# Reshaping a nanobody against an alpha-glucosidase N-terminal domain-containing protein

The target, an alpha-glucosidase N-terminal domain-containing protein: MSLPLRITFENKDYTYSVLTRNIDKDTKEIKISLQGEELTLIQRSTKEWDCPEQTVGDNHGLIKAIGKNIALRYRL

The starting nanobody, 122 residues long: QVQLVESGGGVVQAGGSLRLSCAASGSVSRIDDAAWYRQAPGNVRRLVAAILGDGKTTNYEDSVRGRFTISRDNAENTVSLQMNSLKPEDTAIYYCNVDVYLSRTGGSEDSWGQGTQVTVSS

Predicted starting complex, target first:
Amino acid sequence: MSLPLRITFENKDYTYSVLTRNIDKDTKEIKISLQGEELTLIQRSTKEWDCPEQTVGDNHGLIKAIGKNIALRYRL
Amino acid sequence: QVQLVESGGGVVQAGGSLRLSCAASGSVSRIDDAAWYRQAPGNVRRLVAAILGDGKTTNYEDSVRGRFTISRDNAENTVSLQMNSLKPEDTAIYYCNVDVYLSRTGGSEDSWGQGTQVTVSS
């Protein structure tokens, strides 16, 4: 069971879970659960992660912010 | 050369407040993502709070949510952590971590402060 994490984005609170285990600096793909949907974040640069399945759409900004928070939390 | 100067730590009674400040100086044009981490004796350094450069995103460790507030002052290149309702378990060395944009090169650099001790007594 993955630990739920919180993020405040544009003054609204969201909860997500990190599904990938053993995240370290060599990790290039991170799976998350957000609002009941599994998404795969791909590292594009040292601190930039995006989700190829959702590069267009309403959640693009939120997903980028989640990627940055994961990098900060795991010190990537 | 960039320096992060942390201040505001010290000893305080449980239930008290402290405000930590972290100012970037030197060849800095602006700051981007910023965060506070803390490290208690015998433990790893862990994220406490983050405020992203997008102006839209904050995050807090669950144990400090509602008690701590991270903020930034972009004109002064400063990141602050207001810590209210302090508990003995908040005792740790607190470190700021800031992505800074360099004036001379236009590049960016991930920078850490030296650490400031916060001690909360019963």
């Amino acid at each position: 069971m993955s630990l739920p994490l919180r993020i405040t984005f544009e003054n609204k609170d969201y909860t997500y879970s990190v599904l990938t285990r053993n995240i370290d600096k060599d990790t290039k793909e991170i799976k998350i659960s957000l609002q009941g949907e599994e998404l795969t974040l791909i590292q594009r640069s040292t601190k930039e992660w995006d989700c190829p399945e959702q590069t267009v759409g309403d959640n693009h900004g939120l997903i980028k912010a989640i990627g940055k928070n994961i990098a900060l939390r795991y010190r990537l | 050369q960039v320096q992060l100067v942390e201040s505001g730590g010290g000893v305080v009674q449980a239930g008290g407040s402290l405000r930590l400040s972290c100012a970037a100086s030197g060849s800095v044009s602006r700051i981007d993502d910023a965060a506070w981490y803390r490290q208690a004796p015998g433990n790893v350094r862990r994220l406490v709070a983050a405020i992203l450069g997008d102006g839209k995103t904050t995050n807090y460790e669950d144990s400090v949510r509602g008690r701590f507030t991270i903020s930034r002052d972009n004109a002064e290149n400063t990141v602050s952590l207001q810590m209210n309702s302090l508990k003995p378990e908040d005792t740790a060395i607190y470190y700021c971590n800031v992505d800074v944009y360099l004036s001379r090169t236009g590049g960016s650099e991930d920078s850490w402060g030296q650490g400031t001790q916060v001690t909360v007594s019963s």

The site combines a target strand running from R6 to F9, the loop after it, and a helix bearing A65, K68, N69, L72 and R73. The nanobody's CDR2 lies along the strand and against the helix, its framework covers target L72, R73 and R75, and aspartates in CDR1 and CDR3 pair with target K68 and K47.

All structures and binding outcomes here come from computed models of the complex, not from measurement. Numbering is sequential along each chain rather than by an antibody scheme. Every mutation is in the nanobody, and each variant is compared with its parent, the best design up to that point.

## 1. K56N and T57V

In CDR2, K56 lies against target F9 and E10, holding E10 by both a salt bridge and a backbone hydrogen bond. T57 touches target I7 and A65. Replacing both is predicted to weaken binding greatly. The variant has no reliable placement on the target, so we cannot tell whether the lost charge, the lost hydroxyl or both are responsible.

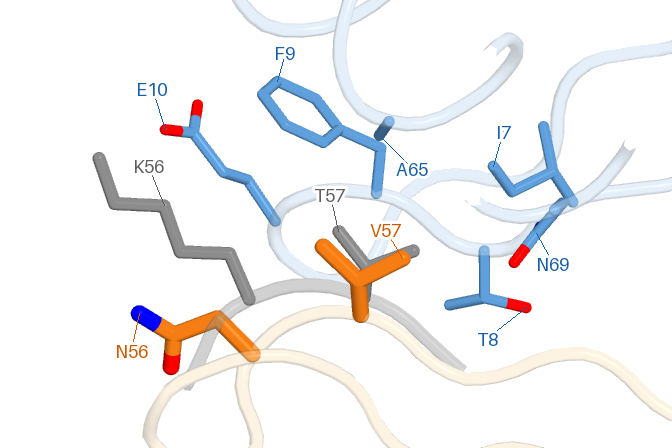
T57V and K56N near target I7, F9, E10 and A65, with old side chains in gray, new ones in orange and target residues in blue. The close-ups each come from a single predicted structure, whose polar contacts are dashed; the text follows the consensus of the predictions, so the two can differ.

## 2. T57L and N59Q

Both side chains grow: T57 from its place against target I7 and A65, and N59 from its contact with target N69. The result is a large predicted loss. Again no dependable pose emerges, though crowding between the target's strand and helix is a possibility.

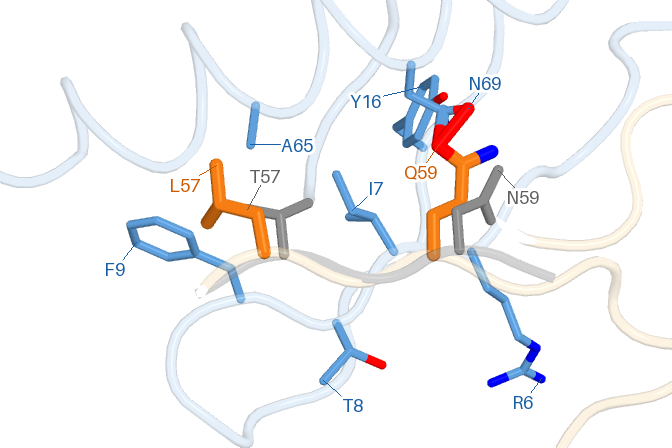
T57L and N59Q beside target I7, A65 and N69.

## 3. A35Y and K56R

A35 only grazes target L72, while K56 makes the salt bridge to target E10. Predicted binding falls sharply, and the complex cannot be modelled with confidence. Arginine keeps the charge, which makes the bulky tyrosine a tempting suspect, but neither mutation is tested alone.

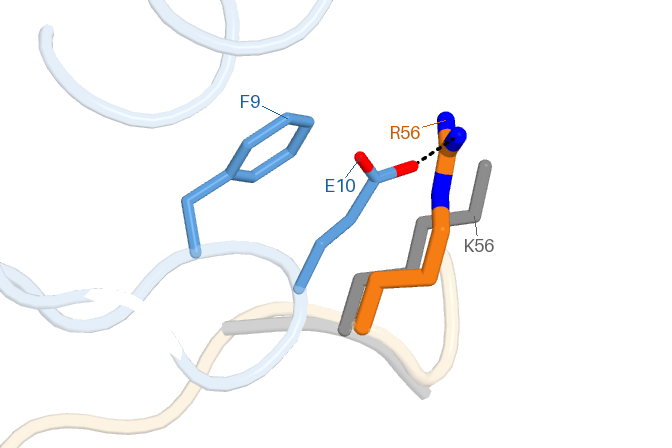
K56R next to target F9 and E10.

## 4. K56N and T58I

The lysine at target F9 and E10 changes together with T58, whose backbone hydrogen-bonds to target T8. This pair is predicted to weaken binding. The backbone bonds survive and N56 still touches E10, but the salt bridge and F9 contact disappear. Isoleucine adds no contact, so those losses may simply go uncompensated.

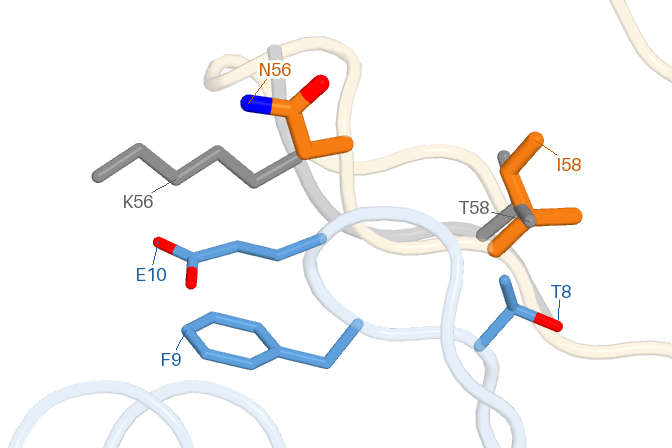
K56N and T58I along target T8, F9 and E10.

## 5. K56I and D99M

K56 pairs with target E10, and D99 in CDR3 pairs with target K47. Making both hydrophobic brings a large predicted loss. There is no trustworthy pose to inspect, but neither new side chain can form a salt bridge, a plausible cost at such a charged site.

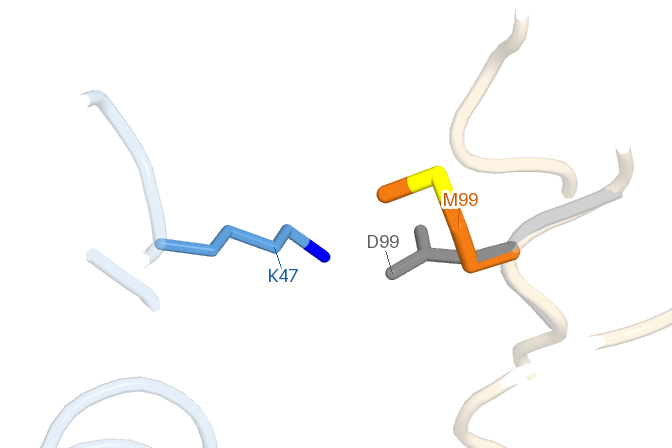
D99M near target K47, with the variant laid onto the parent's pose.

## 6. D54Y and D110N

D54 in CDR2 skims target F9, and D110 in CDR3 forms a salt bridge with target K47. The variant is predicted to bind far more weakly, and its position on the target is uncertain. Removing negative charge may matter against this basic surface, although the tyrosine's bulk could also contribute.

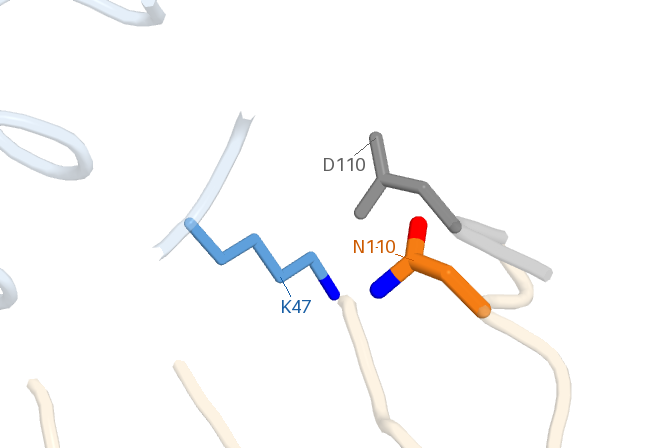
D110N beside target K47.

## 7. A50V and K56L

A50 in CDR2 hardly reaches target L72, and K56 contacts target F9 and E10. Here we get a predicted loss. V50 now rests against L72, and the nanobody's N59 gains a hydrogen bond to the backbone of target R6. L56 keeps the packing and backbone bond but cannot make the salt bridge, which the added contacts perhaps fail to offset.

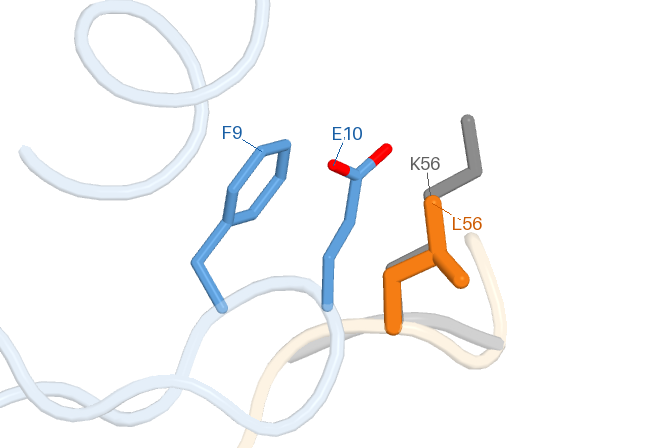
K56L against target F9 and E10.

## 8. T58Y and N59D

T58 bonds to target T8 through its backbone, and N59 leans on target N69. These mutations are predicted to strengthen binding, and the variant becomes the parent.

Y58 keeps the backbone bond and lays its side chain against T8. D59 hydrogen-bonds to N69 and forms a salt bridge with target R73, which also gains a bond to the backbone of nanobody Y60. That apparently outweighs K56 leaving target F9 and nanobody R65 approaching the like-charged R73. Either mutation could be behind the improvement.

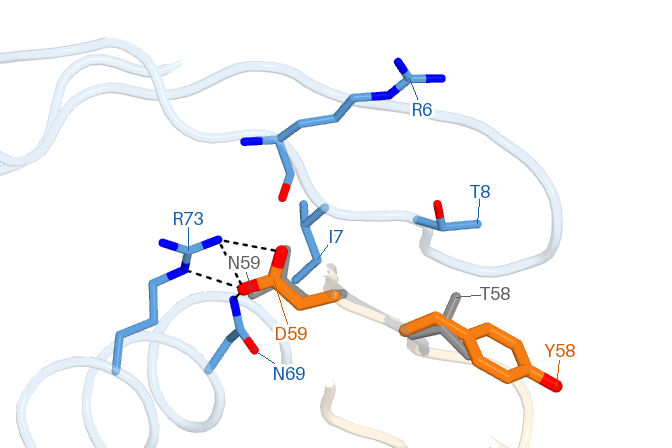
N59D and T58Y among target T8, N69 and R73.

## 9. D32S and D59E

D32 in CDR1 brushes target K68, while D59 engages target N69 and R73. Binding is predicted to weaken. S32 makes no stable contact. E59 keeps the salt bridge and reaches target Y16, but no longer hydrogen-bonds to N69. Nanobody W112 gains packing with target R75, while R45, K56 and T57 each lose some. The longer acid may shift the fit, though the charge removed at 32 could matter too.

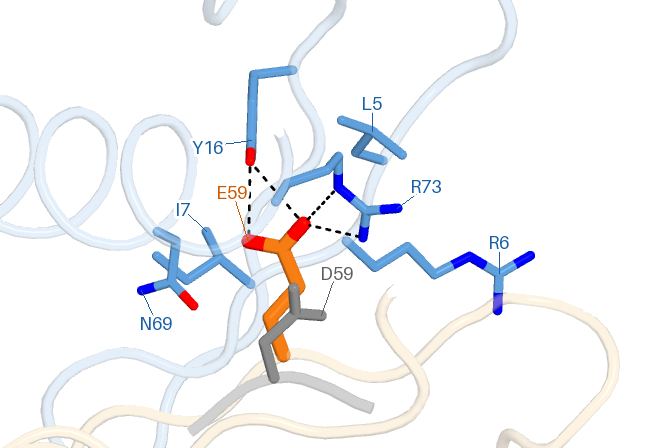
D59E with target Y16, N69 and R73.

## 10. A50L and D59T

A50 sits at the edge of contact with target N69 and L72, near the bonds D59 makes to N69 and R73. A large predicted loss follows. L50 contacts both N69 and L72. T59 still touches N69 but bonds to the backbone of target R6 instead, and R73 loses its links to nanobody positions 59 and 60. Leucine may be too large here, disturbing the neighboring polar contacts, but the two effects cannot be separated.

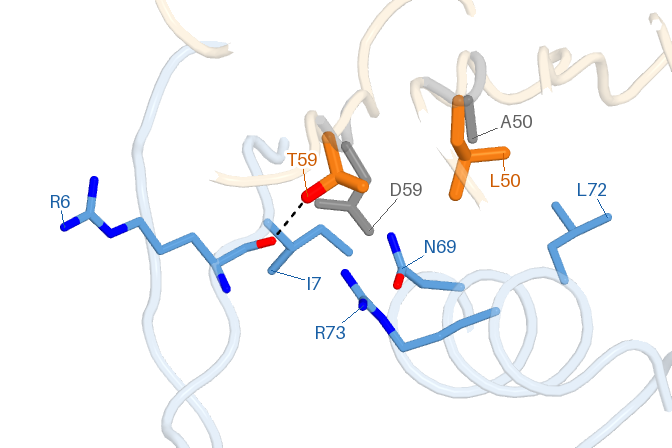
D59T and A50L near target R6, N69, L72 and R73.

## 11. D33W and L52M

D33 in CDR1 forms a salt bridge with target K68, and L52 in CDR2 lies against target A65 and K68. The pair gives a predicted gain and is carried forward.

W33 spreads across target K47, K68 and L72, while M52 meets K68 and L72. Lysines have long aliphatic stems, and covering these along with the leucine plausibly repays the lost salt bridge. CDR2 also resettles: K56 adds packing and a backbone bond with target N11 and no longer shows its E10 salt bridge, while T57 trades target A65 for F9.

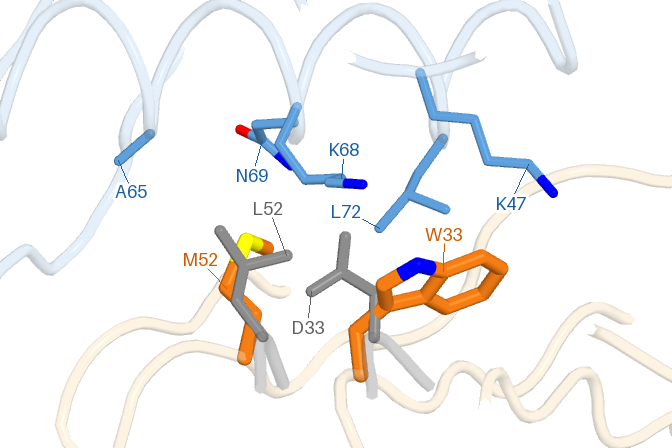
L52M and D33W against target K47, A65, K68 and L72.

## 12. W33R and K56H

W33 covers target K47, K68 and L72, and K56 runs along target E10 and N11. This variant is predicted to weaken binding substantially. H56 preserves the loop contacts and adds a hydrogen bond to N11, whereas R33 retains only L72. That points toward position 33, where a positive charge probably sits poorly near the target's lysines.

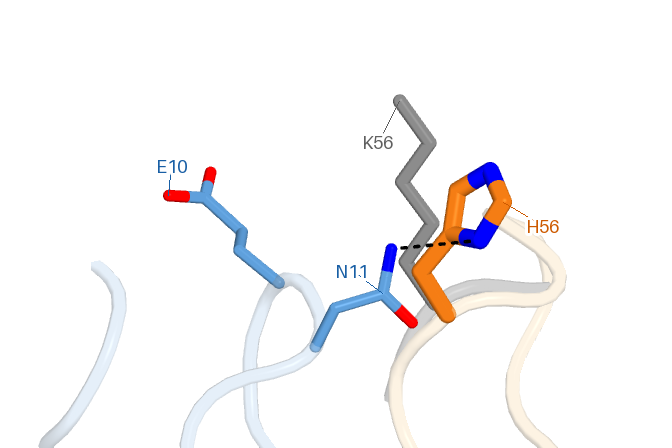
K56H beside target E10 and N11.

## 13. Y58M and D110G

Y58 meets target T8 with both backbone and side chain, and D110 pairs with target K47. The predicted loss is large. M58 maintains both kinds of contact, while G110 has no lasting partner. The missing salt bridge or a more flexible CDR3 could explain it, although methionine may also be a poorer surface than the ring.

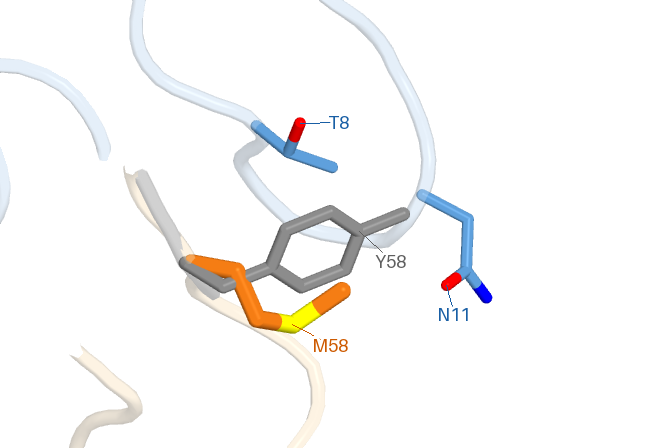
Y58M near target T8 and N11.

## 14. K56N and D59S

K56 follows target E10 and N11, while D59 bonds to target N69 and R73. Shortening both is predicted to strengthen binding, making this the new parent.

N56 keeps the backbone bonds to the loop. S59 gives up R73, as does nanobody Y60, but retains the N69 hydrogen bond and touches target I7. T57 leaves I7 and bonds to the backbone of E10, M52 reaches target A65, and nanobody R65 is no longer close to R73. Smaller residues may let CDR2 seat better. Unlike in variants 1 and 4, K56N has no salt bridge to lose in this parent, which may be why it is now tolerated.

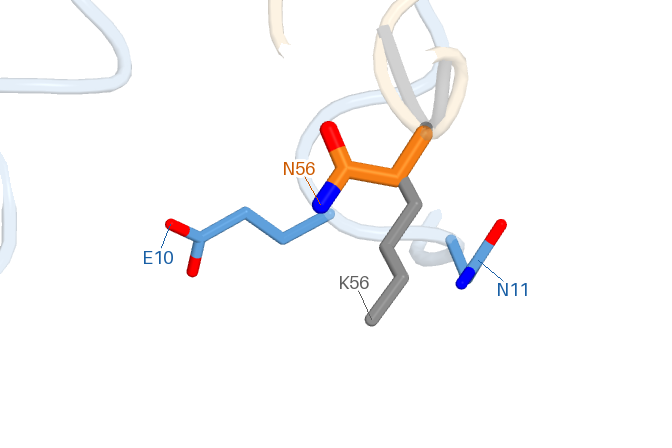
K56N alongside target E10 and N11.

## 15. T57P and Y58M

T57 touches target F9 and bonds to the backbone of E10, and Y58 lies on target T8. The outcome is a predicted loss. P57 contacts F9 and target A65 but has no hydrogen bond to donate. M58 keeps only its backbone bond, and N56 lets go of E10. Although M52 trades A65 for target I7, N69 and L72, the loosened pairing along the strand and loop probably costs more.

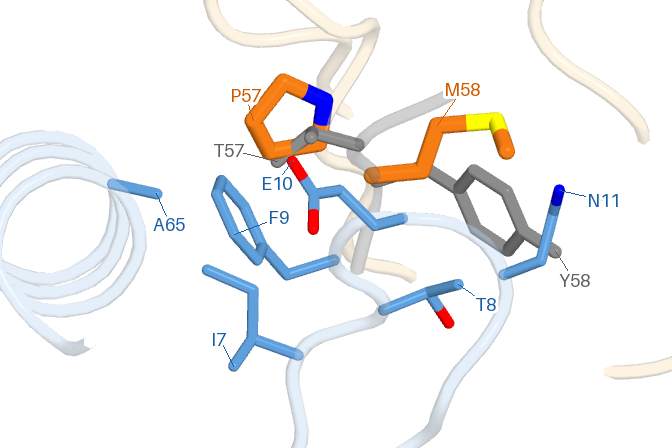
T57P and Y58M by target T8, F9, E10 and A65.

## 16. T57V and S59L

Each old residue carries a hydroxyl, with T57 bonding to the backbone of target E10 and S59 to target N69. The substitutions are predicted to weaken binding severely. V57 touches target I7 and F9, and L59 touches N69, but both hydrogen bonds are gone. N56 also loses its backbone bond to target N11, and M52 leaves target A65. Hydrophobic contact seems a poor substitute for these small polar anchors.

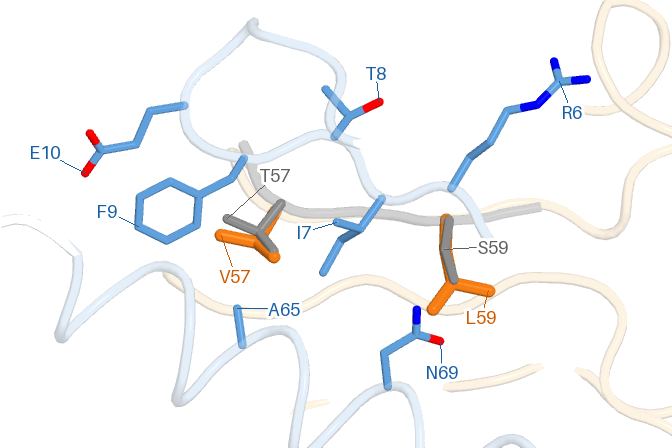
T57V and S59L among target I7, F9, E10 and N69.

## 17. N56F and Y58E

N56 pairs with the backbone of target E10 and N11, and Y58 rests on target T8. Predicted binding drops steeply. F56 and E58 keep only backbone bonds, to E10 and T8 respectively. T57 regains target I7 but loses its E10 bond, and M52 loses target A65. Neither new side chain finds a partner, which may loosen the whole segment.

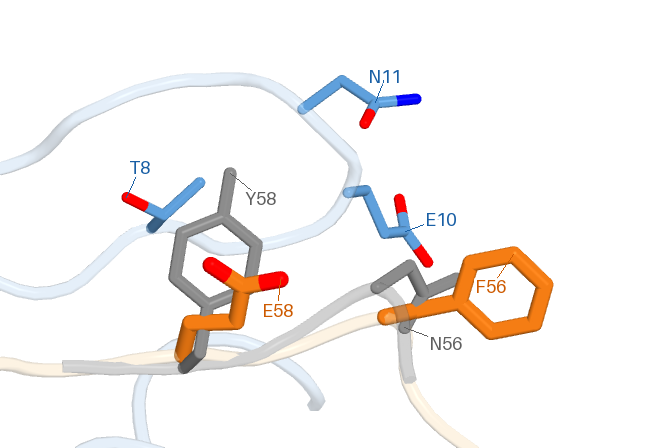
N56F and Y58E along target T8, E10 and N11.

## 18. A50D and Y58H

A50 makes glancing contact with target N69 and L72, while Y58 holds target T8. This is a large predicted loss, with no credible pose to explain it. Burying a carboxylate beside L72 would be costly, but the smaller, more polar ring at 58 may share the blame.

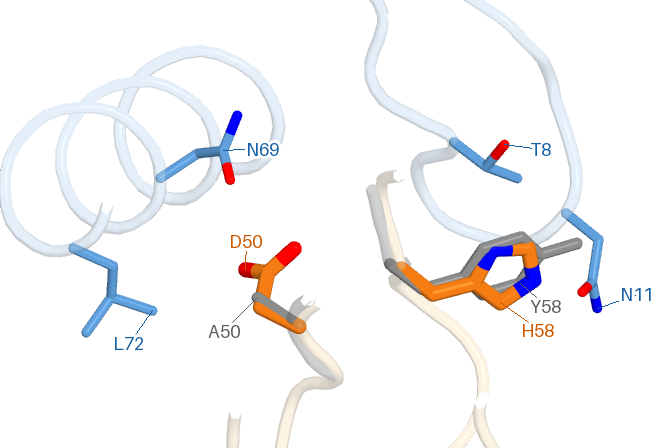
Y58H and A50D near target T8, N69 and L72, with the variant laid onto the parent's pose.

## The final design and what the target favors

The best design is variant 14: QVQLVESGGGVVQAGGSLRLSCAASGSVSRIDWAAWYRQAPGNVRRLVAAIMGDGNTYSYEDSVRGRFTISRDNAENTVSLQMNSLKPEDTAIYYCNVDVYLSRTGGSEDSWGQGTQVTVSS

It differs from the start by D33W, L52M, K56N, T58Y and N59S. Its interface is modelled with confidence, and it is predicted to bind much more strongly than the starting nanobody.

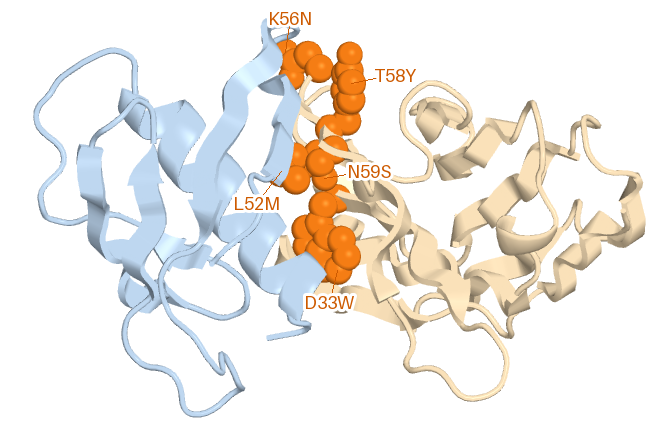
The whole final complex, with the target in pale blue, the nanobody in pale orange and side chains that differ from the start as orange spheres.

The predictions favor a CDR2 that pairs its backbone with target T8, E10 and N11. Asparagine suits 56 in the final setting, threonine at 57 supplies a hydrogen bond to E10, and tyrosine at 58 covers T8. Position 59 does best with a short polar side chain that hydrogen-bonds to target N69.

Against the helix, the predictions favor broad, uncharged surfaces, with W33 and M52 together covering target K47, A65, K68 and L72. Framework Y37, L47 and W112 complete the interface around target L72, R73 and R75, and Y37 also bonds to the backbone of L72.

The changes to avoid are positive charge at 33, larger residues at 50, and hydrophobic replacements at 56, 57 or 59. Variants lacking D99 or D110 also have much weaker predicted binding, although neither acid is among the final contacts. Because every variant carries two mutations, these preferences are inferences from pairs and may depend on the surrounding sequence.